# A nanobody on the surface of an L,D-transpeptidase

The surface that this nanobody covered on the L,D-transpeptidase of Actinomycetospora combined strands bearing a tryptophan and prolines, a helix presenting another tryptophan, and a polar stretch rich in charges. Every structure and binding effect described here was computed rather than measured.

Target sequence: MNGEDRPVRPRPGRWTARLGAVGTACAATLALGLGTASAQPTAAPAPATTPGTPCAATAKACLDLSGRTAWLTDGAGHVVAGPFAARGGTSRAPTPVGTFTVEKKVKNYWSKEFDAPMPNAVFFQPGIAFHEDSTRIPSNGCVHLSWSASQQFYNALKPGDPVQVVS

Starting nanobody: QVQLQESGGGLVQPGGSLRLSCAASGSLGSVSNVGWYRQAPGKQREPVAISFLDDTPMYAEPVKGRFTISRDNAQNKVYLQMNSLKPEDTAVYYCWLRDERLDEESWGQGTQVTVSS

The predicted pose of the binder on its target:
């Protein structure tokens, strides 16, 4: 099955303005203390991430779409397995970004929609699963893993486990 | 790229049996997926049976219980035993594999199976 036949939309605008290009100038004002406890500017704390991944410590599966990389994590800030090569969808058939939960697992799923096998399928959205397939060719929204990686995902993940996908 | 060559196709009566064989020019020991597809006249090629390296084979619903895939990694062969054949099983059968190390697929030339009285 090949999902690449649909017309291609131009790429969306850039995202770089949000990422760390801003020089943070706030630190200098902290030097005038009289030993009082600093009243730091109160941004809500960013959720702790699992070191070595872009995902929150609560995730049990982490997918970096632009980095084409996935991990299994323990939900407590530790990488269990990975990095693995991973390949998501195209702009016409994207893998959704966000936080999801594992919905079901099917060891040998036969996709009627695509008339294709999806081995070691771990669903986290309707019609969207991690499964074994080429990690060099984009999908129709599913997440392709090698055989070994997909087997590890299938064995480690359970319905209800948090899955995080970042762009 | 691994080369694949099918054999064992032919003409058979309904209810009969055939055994397809596929010889690979390279090692199957590290091939994650190997199996059989078929293409009936005027239809798209469809998967029939897939053997995974260390897991239970997968079968298309119309062939479950009638077809059995097996692989012999020592001889680099894969087989499809087809029992209780029906006219709707008439197709060209293709051996197929996906080489995980190279992230490539290979297809055989195909072997004709015709089920007719």
């Amino acid at each position: 099955m090949n999902g690449e036949d649909r017309p291609v939309r131009p790429r969306p605008g850039r995202w770089t303005a949000r990422l760390g290009a801003v020089g943070t100038a706030c630190a200098a004002t902290l030097a005038l203390g009289l030993g009082t406890a600093s009243a730091q500017p109160t941004a809500a704390p960013a959720p702790a991430t699992t070191p070595g991944t872009p995902c929150a410590a609560t995730a049990k599966a982490c997918l970096d779409l632009s980095g084409r990389t996935a991990w299994l994590t323990d939900g407590a800030g530790h990488v269990v397995a990975g990095p693995f090569a991973a390949r998501g969808g195209t702009s016409r058939a994207p893998t959704p970004v966000g936080t999801f939960t594992v919905e079901k697992k099917v060891k040998n799923y036969w996709s009627k929609e695509f008339d294709a096998p999806m081995p070691n399928a771990v669903f986290f959205q309707p019609g969207i699963a991690f499964h074994e397939d080429s990690t060099r060719i984009p999908s129709n929204g599913c997440v392709h893993l090698s055989w070994s990686a997909s087997q590890q995902f299938y064995n480690a993940l359970k319905p209800g486990d948090p899955v995080q996908v970042v762009s | 790229q691994v080369q694949l060559q099918e054999s064992g196709g032919g003409l058979v009566q309904p209810g009969g049996s055939l055994r397809l064989s596929c010889a690979a020019s390279g090692s199957l020991g590290s091939v994650s997926n190997v199996g059989w597809y078929r293409q009936a006249p005027g239809k798209q090629r469809e998967p029939v049976a897939i053997s995974f390296l260390d897991d239970t084979p997968m079968y298309a619903e119309p062939v479950k219980g009638r077809f059995t895939i097996s692989r012999d990694n020592a001889q680099n062969k894969v087989y499809l035993q087809m029992n209780s054949l029906k006219p709707e099983d008439t197709a060209v059968y293709y051996c197929w594999l996906r080489d995980e190390r190279l992230d490539e697929e290979s297809w055989g030339q195909g072997t004709q199976v015709t089920v007719s009285s």

Numbering runs sequentially along each chain, without an antibody scheme. At the start, binder P47, M58 and A60 lay against target W110, while binder S32, F52 and E100 gathered around target W147. Binder D55, R98 and D103 formed salt bridges with target K107, E132 and R136, respectively. Each design was made from the parent sequence, meaning the best binder up to that point.

## F52R, L102F and D103E

When F52R, L102F and D103E were introduced, predicted binding was weakened. Binder F52 had rested on target N108, P119 and W147, while the L102 backbone and D103 had bonded to target R136. Placing a charge among rings or lengthening the acid could have been costly, but the design had no reliable pose to distinguish the causes.

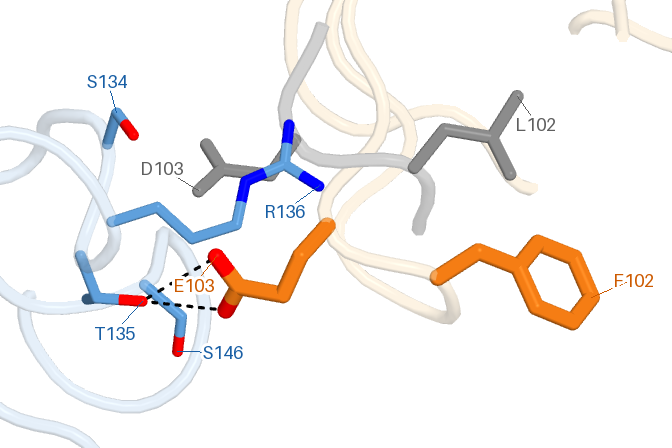
Binder D103E and L102F near target S134, T135, R136 and S146, with old side chains in gray, new ones in orange and target residues in blue. Here and below, any dashes link polar atoms that lie close in one sampled model; only those that persist from model to model count as bonds in the text.

## D54I

With D54I, the computed verdict for binding was impairment. Binder D54, in CDR2, had only grazed target W147 and Q151. The isoleucine variant could not be placed with confidence, so a preference for polarity here remained an inference.

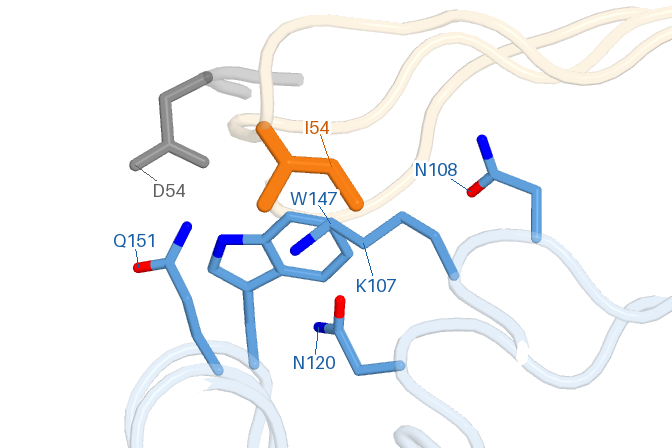
Binder D54I laid onto the parent pose, near target K107, N108, W147 and Q151.

## S32E, T56A and L102R

The variant carrying S32E, T56A and L102R was expected to bind less tightly than the parent sequence. Binder S32 had touched target W147, T56 had brushed target N108, and the L102 backbone had bonded to target R136. The new charges might have been repelled by target E132 and R136, although the resulting geometry was uncertain.

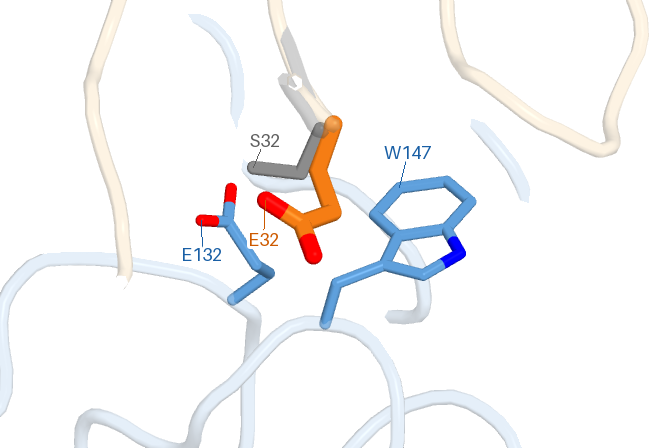
Binder S32E laid onto the parent pose, near target E132 and W147.

## D54L

When D54L entered the parent sequence, modelled binding was weakened, and no dependable pose emerged. Leucine thus fared like isoleucine, suggesting that nearness to target W147 did not make binder position 54 a good site for an aliphatic group.

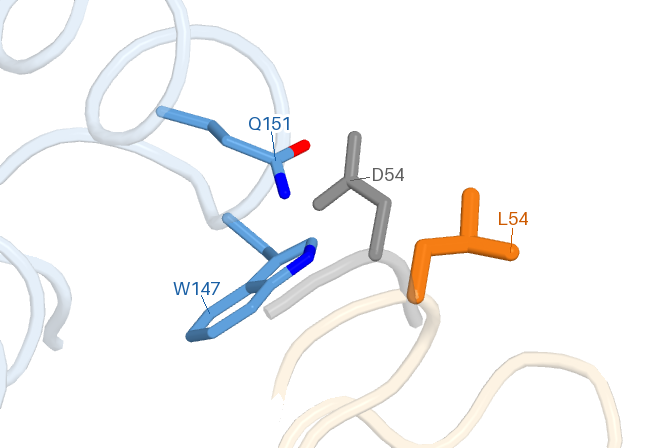
Binder D54L beside target W147 and Q151.

## F52W, Y59P and R98W

With F52W, Y59P and R98W, the prediction was impaired binding. Binder R98 lost the charge that had paired with target E132, the ring facing target P119 and W147 grew, and proline removed a backbone hydrogen-bond donor near target W110. Any of these could have mattered, and the new contacts were unresolved.

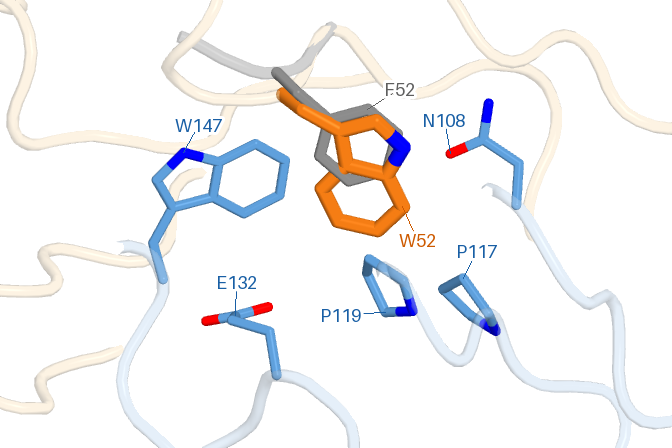
Binder F52W laid onto the parent pose, among target N108, P117, P119, E132 and W147.

## V34I, D54G and T56I

The V34I, D54G and T56I variant was predicted to bind less tightly than the parent sequence. Binder V34 had made no steady target contact, and D54 and T56 only marginal ones. Those contacts did not explain the loss, and the variant lacked a trustworthy pose.

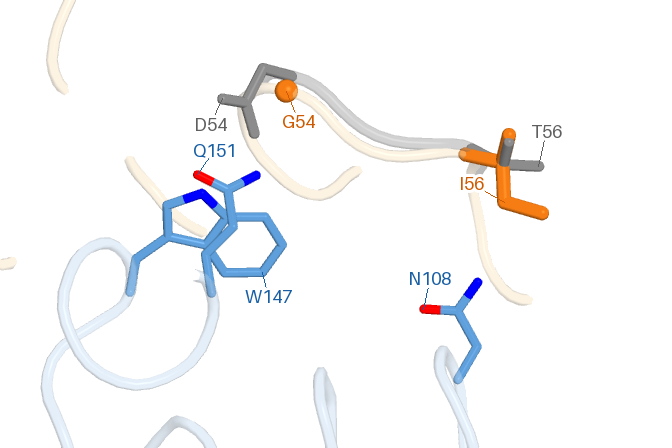
Binder D54G and T56I laid onto the parent pose, near target N108, W147 and Q151.

## L53P

When L53P was introduced, predicted binding was greatly improved. Binder L53 had made no lasting contact, whereas proline settled against target W147. In CDR3, binder E100 gained hydrogen bonds to target S148, and D103 gained one to target T135 while losing its packing on target S134.

Proline rings fit well against aromatic faces and also restrict the backbone, so the mutation may have both supplied a contact and steadied CDR2. This design became the parent sequence.

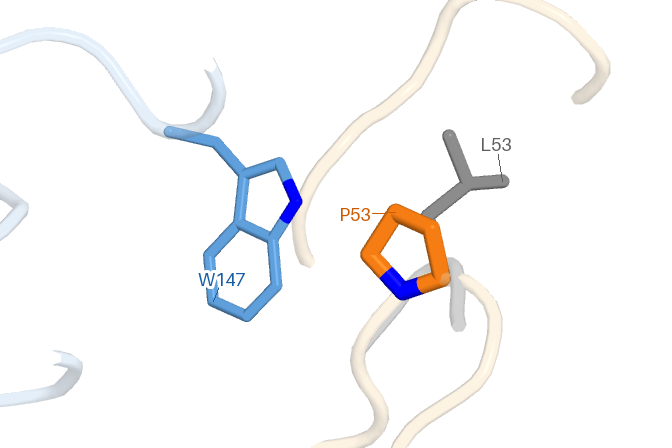
Binder L53P beside target W147, with the old binder laid onto the new pose.

## S32V, D55L and M58V

With S32V, D55L and M58V, the computed verdict was severe impairment. Binder S32 no longer had a steady contact in the parent sequence, but D55 had paired with target K107 and touched W147, and M58 had spanned target N108, Y109, W110 and P117. Losing the charge or the reach of methionine plausibly hurt, though no secure pose showed which.

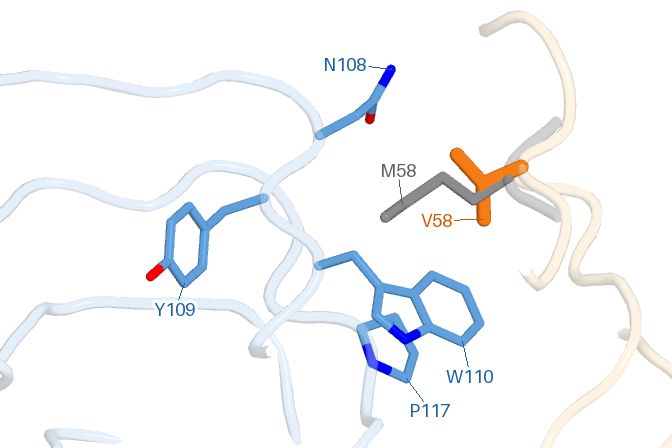
Binder M58V laid onto the parent pose, near target N108, Y109, W110 and P117.

## M58Y

The M58Y variant was expected to bind far less tightly than the parent sequence. Its placement was uncertain, but this lone mutation showed the sensitivity of binder position 58. Flexible methionine probably followed the contour around target W110 and P117 in a way that a rigid ring could not.

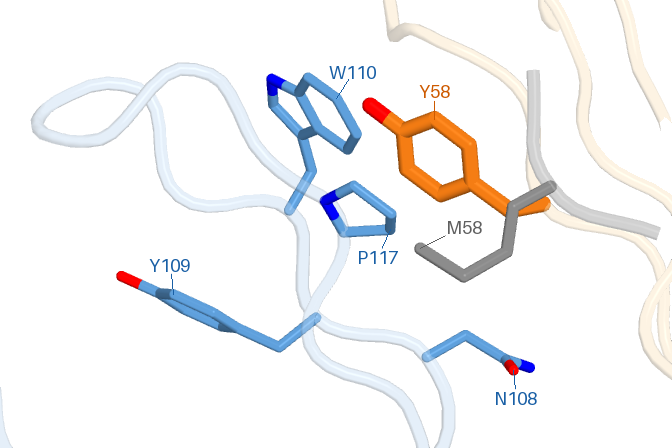
Binder M58Y beside target N108, Y109, W110 and P117.

## T56V

When T56V was introduced, modelled binding was weakened. Valine exchanged a hydroxyl for a methyl group and, like threonine, merely skimmed target N108. Binder D103 even gained contacts with target S134 and T135, so the interface offered no clear explanation.

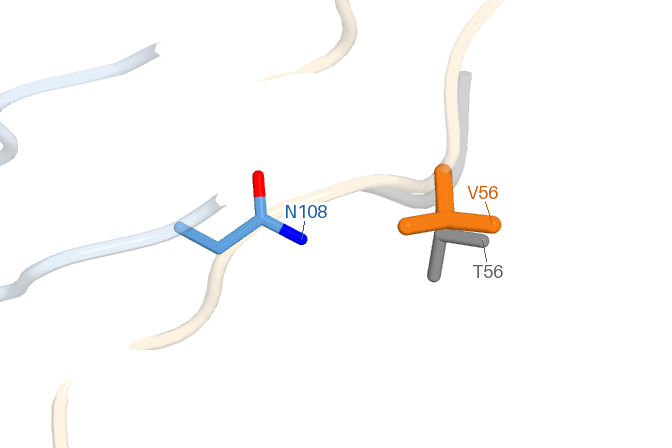
Binder T56V near target N108.

## N33V

With N33V, the predicted verdict for binding was improvement. Binder N33, in CDR1, had hydrogen-bonded to target E132; valine instead leaned on target W147. The pose shifted, and binder D103 gained a hydrogen bond to the backbone of target T135. Nonpolar packing may have been worth more than a polar bond that competed with water. N33V joined L53P in the parent sequence.

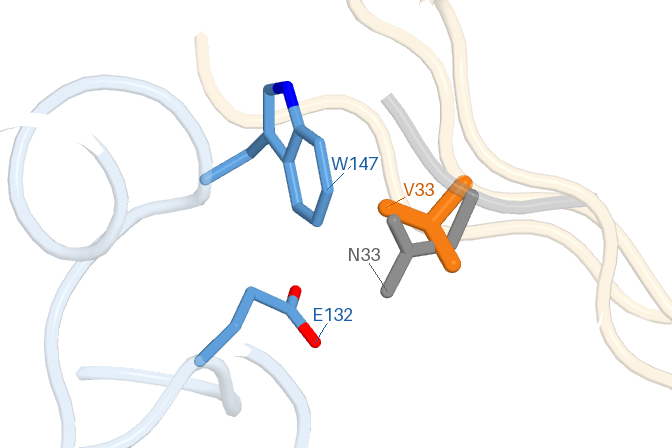
Binder N33V near target E132 and W147.

## V31I, F52Y and R101I

The variant with V31I, F52Y and R101I was expected to bind more tightly than the parent sequence. Binder Y52 preserved the aromatic packing on target P119 and W147. Position 31 lost its faint contact with that tryptophan, and position 101 made no steady contact before or after.

As the pose shifted, the binder P53 backbone gained a hydrogen bond to target W147, and D103 regained packing on target S134. Binder D54 and E100 lost hydrogen bonds to target Q151 and S148, respectively, and E100 approached the like charge of target E132. No single mutation could be credited, and all three were carried forward.

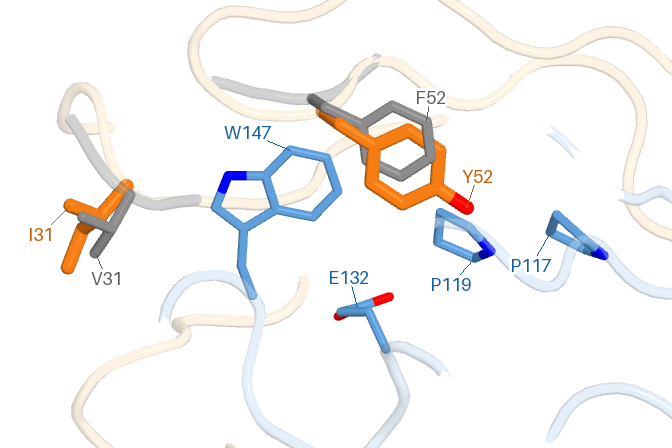
Binder F52Y and V31I near target P117, P119, E132 and W147, with the old binder laid onto the new pose.

## E100Q

When E100Q was introduced, predicted binding was essentially unchanged. Glutamine replaced the like-charge encounter with target E132 by a hydrogen bond and kept the bond to the target W147 backbone, but lost packing against that residue. These effects may have cancelled, and the parent sequence was retained.

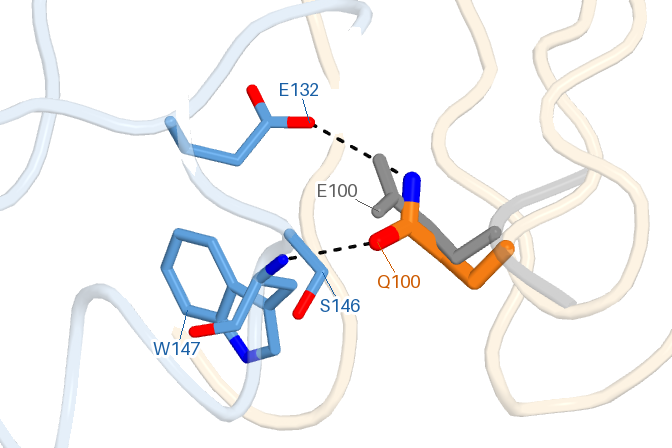
Binder E100Q near target E132, S146 and W147.

## L102Y

With L102Y, the computed verdict was no appreciable change. Both residues bonded to target R136 through the binder backbone, which probably made the side-chain exchange unimportant. The mutation was not kept.

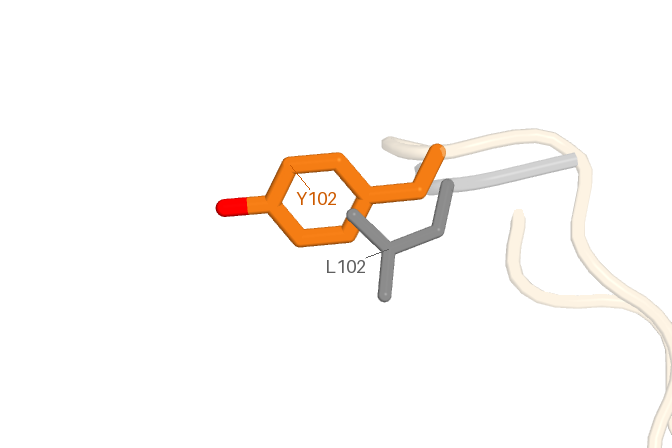
Binder L102Y, with no target residue close enough to be drawn.

## V33A, Y52I and L102P

The V33A, Y52I and L102P variant was predicted to bind far less tightly than the parent sequence. Binder V33 had by then only grazed target E132, but Y52 had covered target P119 and W147. Isoleucine removed that ring, and proline could have disrupted the backbone bond from binder position 102 to target R136. Without a credible pose, both explanations stayed tentative.

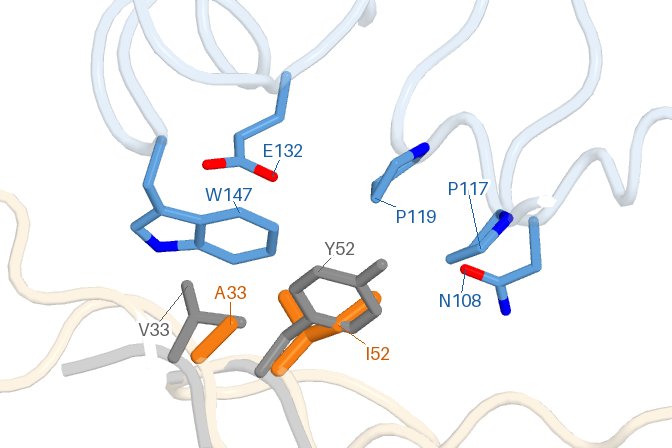
Binder Y52I and V33A among target N108, P117, P119, E132 and W147.

## G29F, P57T and E100Q

When G29F, P57T and E100Q were introduced together, predicted binding was improved. Binder positions 29 and 57 made no steady target contact before or after, while Q100 kept the bond to the target W147 backbone and removed the like charge near target E132. Packing on W147 was gained by binder D54 and lost at positions 55 and 100. The binder P53 backbone bond and the salt bridge from D55 to target K107 also disappeared.

Because E100Q alone had been neutral, the gain presumably required at least one of the other mutations, perhaps through loop shape. All three were kept.

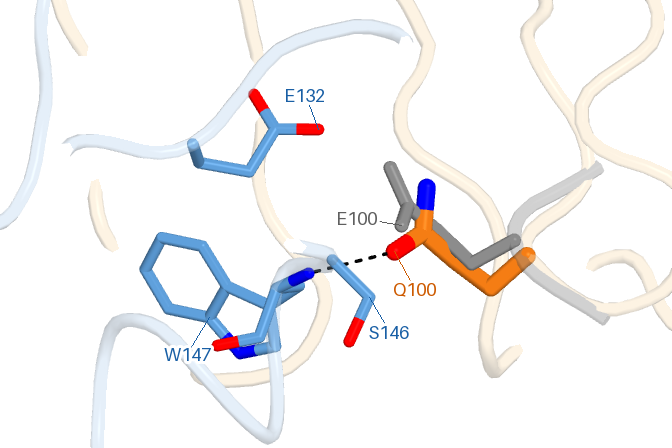
Binder E100Q beside target E132, S146 and W147.

## The resulting nanobody

The last design was the best overall, with predicted binding far better than at the start and a confidently modelled interface. It carried G29F, V31I, N33V, F52Y, L53P, P57T, E100Q and R101I.

Final sequence: QVQLQESGGGLVQPGGSLRLSCAASGSLFSISVVGWYRQAPGKQREPVAISYPDDTTMYAEPVKGRFTISRDNAQNKVYLQMNSLKPEDTAVYYCWLRDQILDEESWGQGTQVTVSS

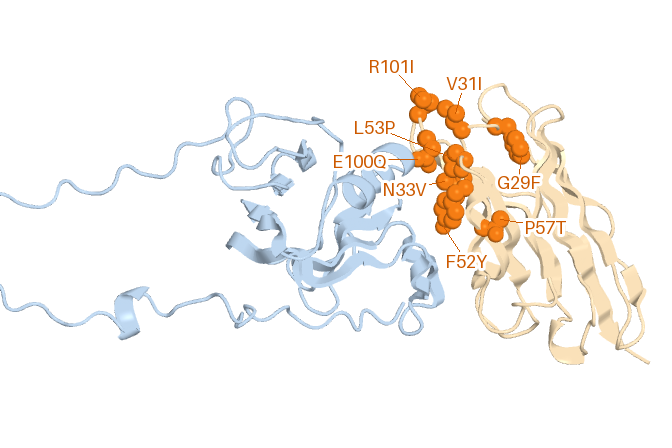
The whole final complex, with the target in pale blue, the binder in pale orange and side chains that differ from the start as orange spheres.

## What this target asked of a binder

The predictions favored rings against target W147: proline at binder position 53, the clearest single gain, and phenylalanine or tyrosine at 52, which also covered target P119. On the strands around target W110, they favored flexible methionine at binder position 58, accompanied by P47 and A60.

On the polar stretch, the favored design paired binder R98 with target E132 and D133, and used D103 to hydrogen-bond along target S134, T135 and R136. Binder D54 bonded to target Q151, and either glutamate or glutamine at 100 reached the target W147 backbone.

The predictions disfavored tyrosine at binder position 58, leucine or isoleucine at 54, and valine at 56. Designs that removed the ring at 52, replaced R98 or D103, or put proline at 102 also fared worse, but those warnings were less certain because each mutation had come with others.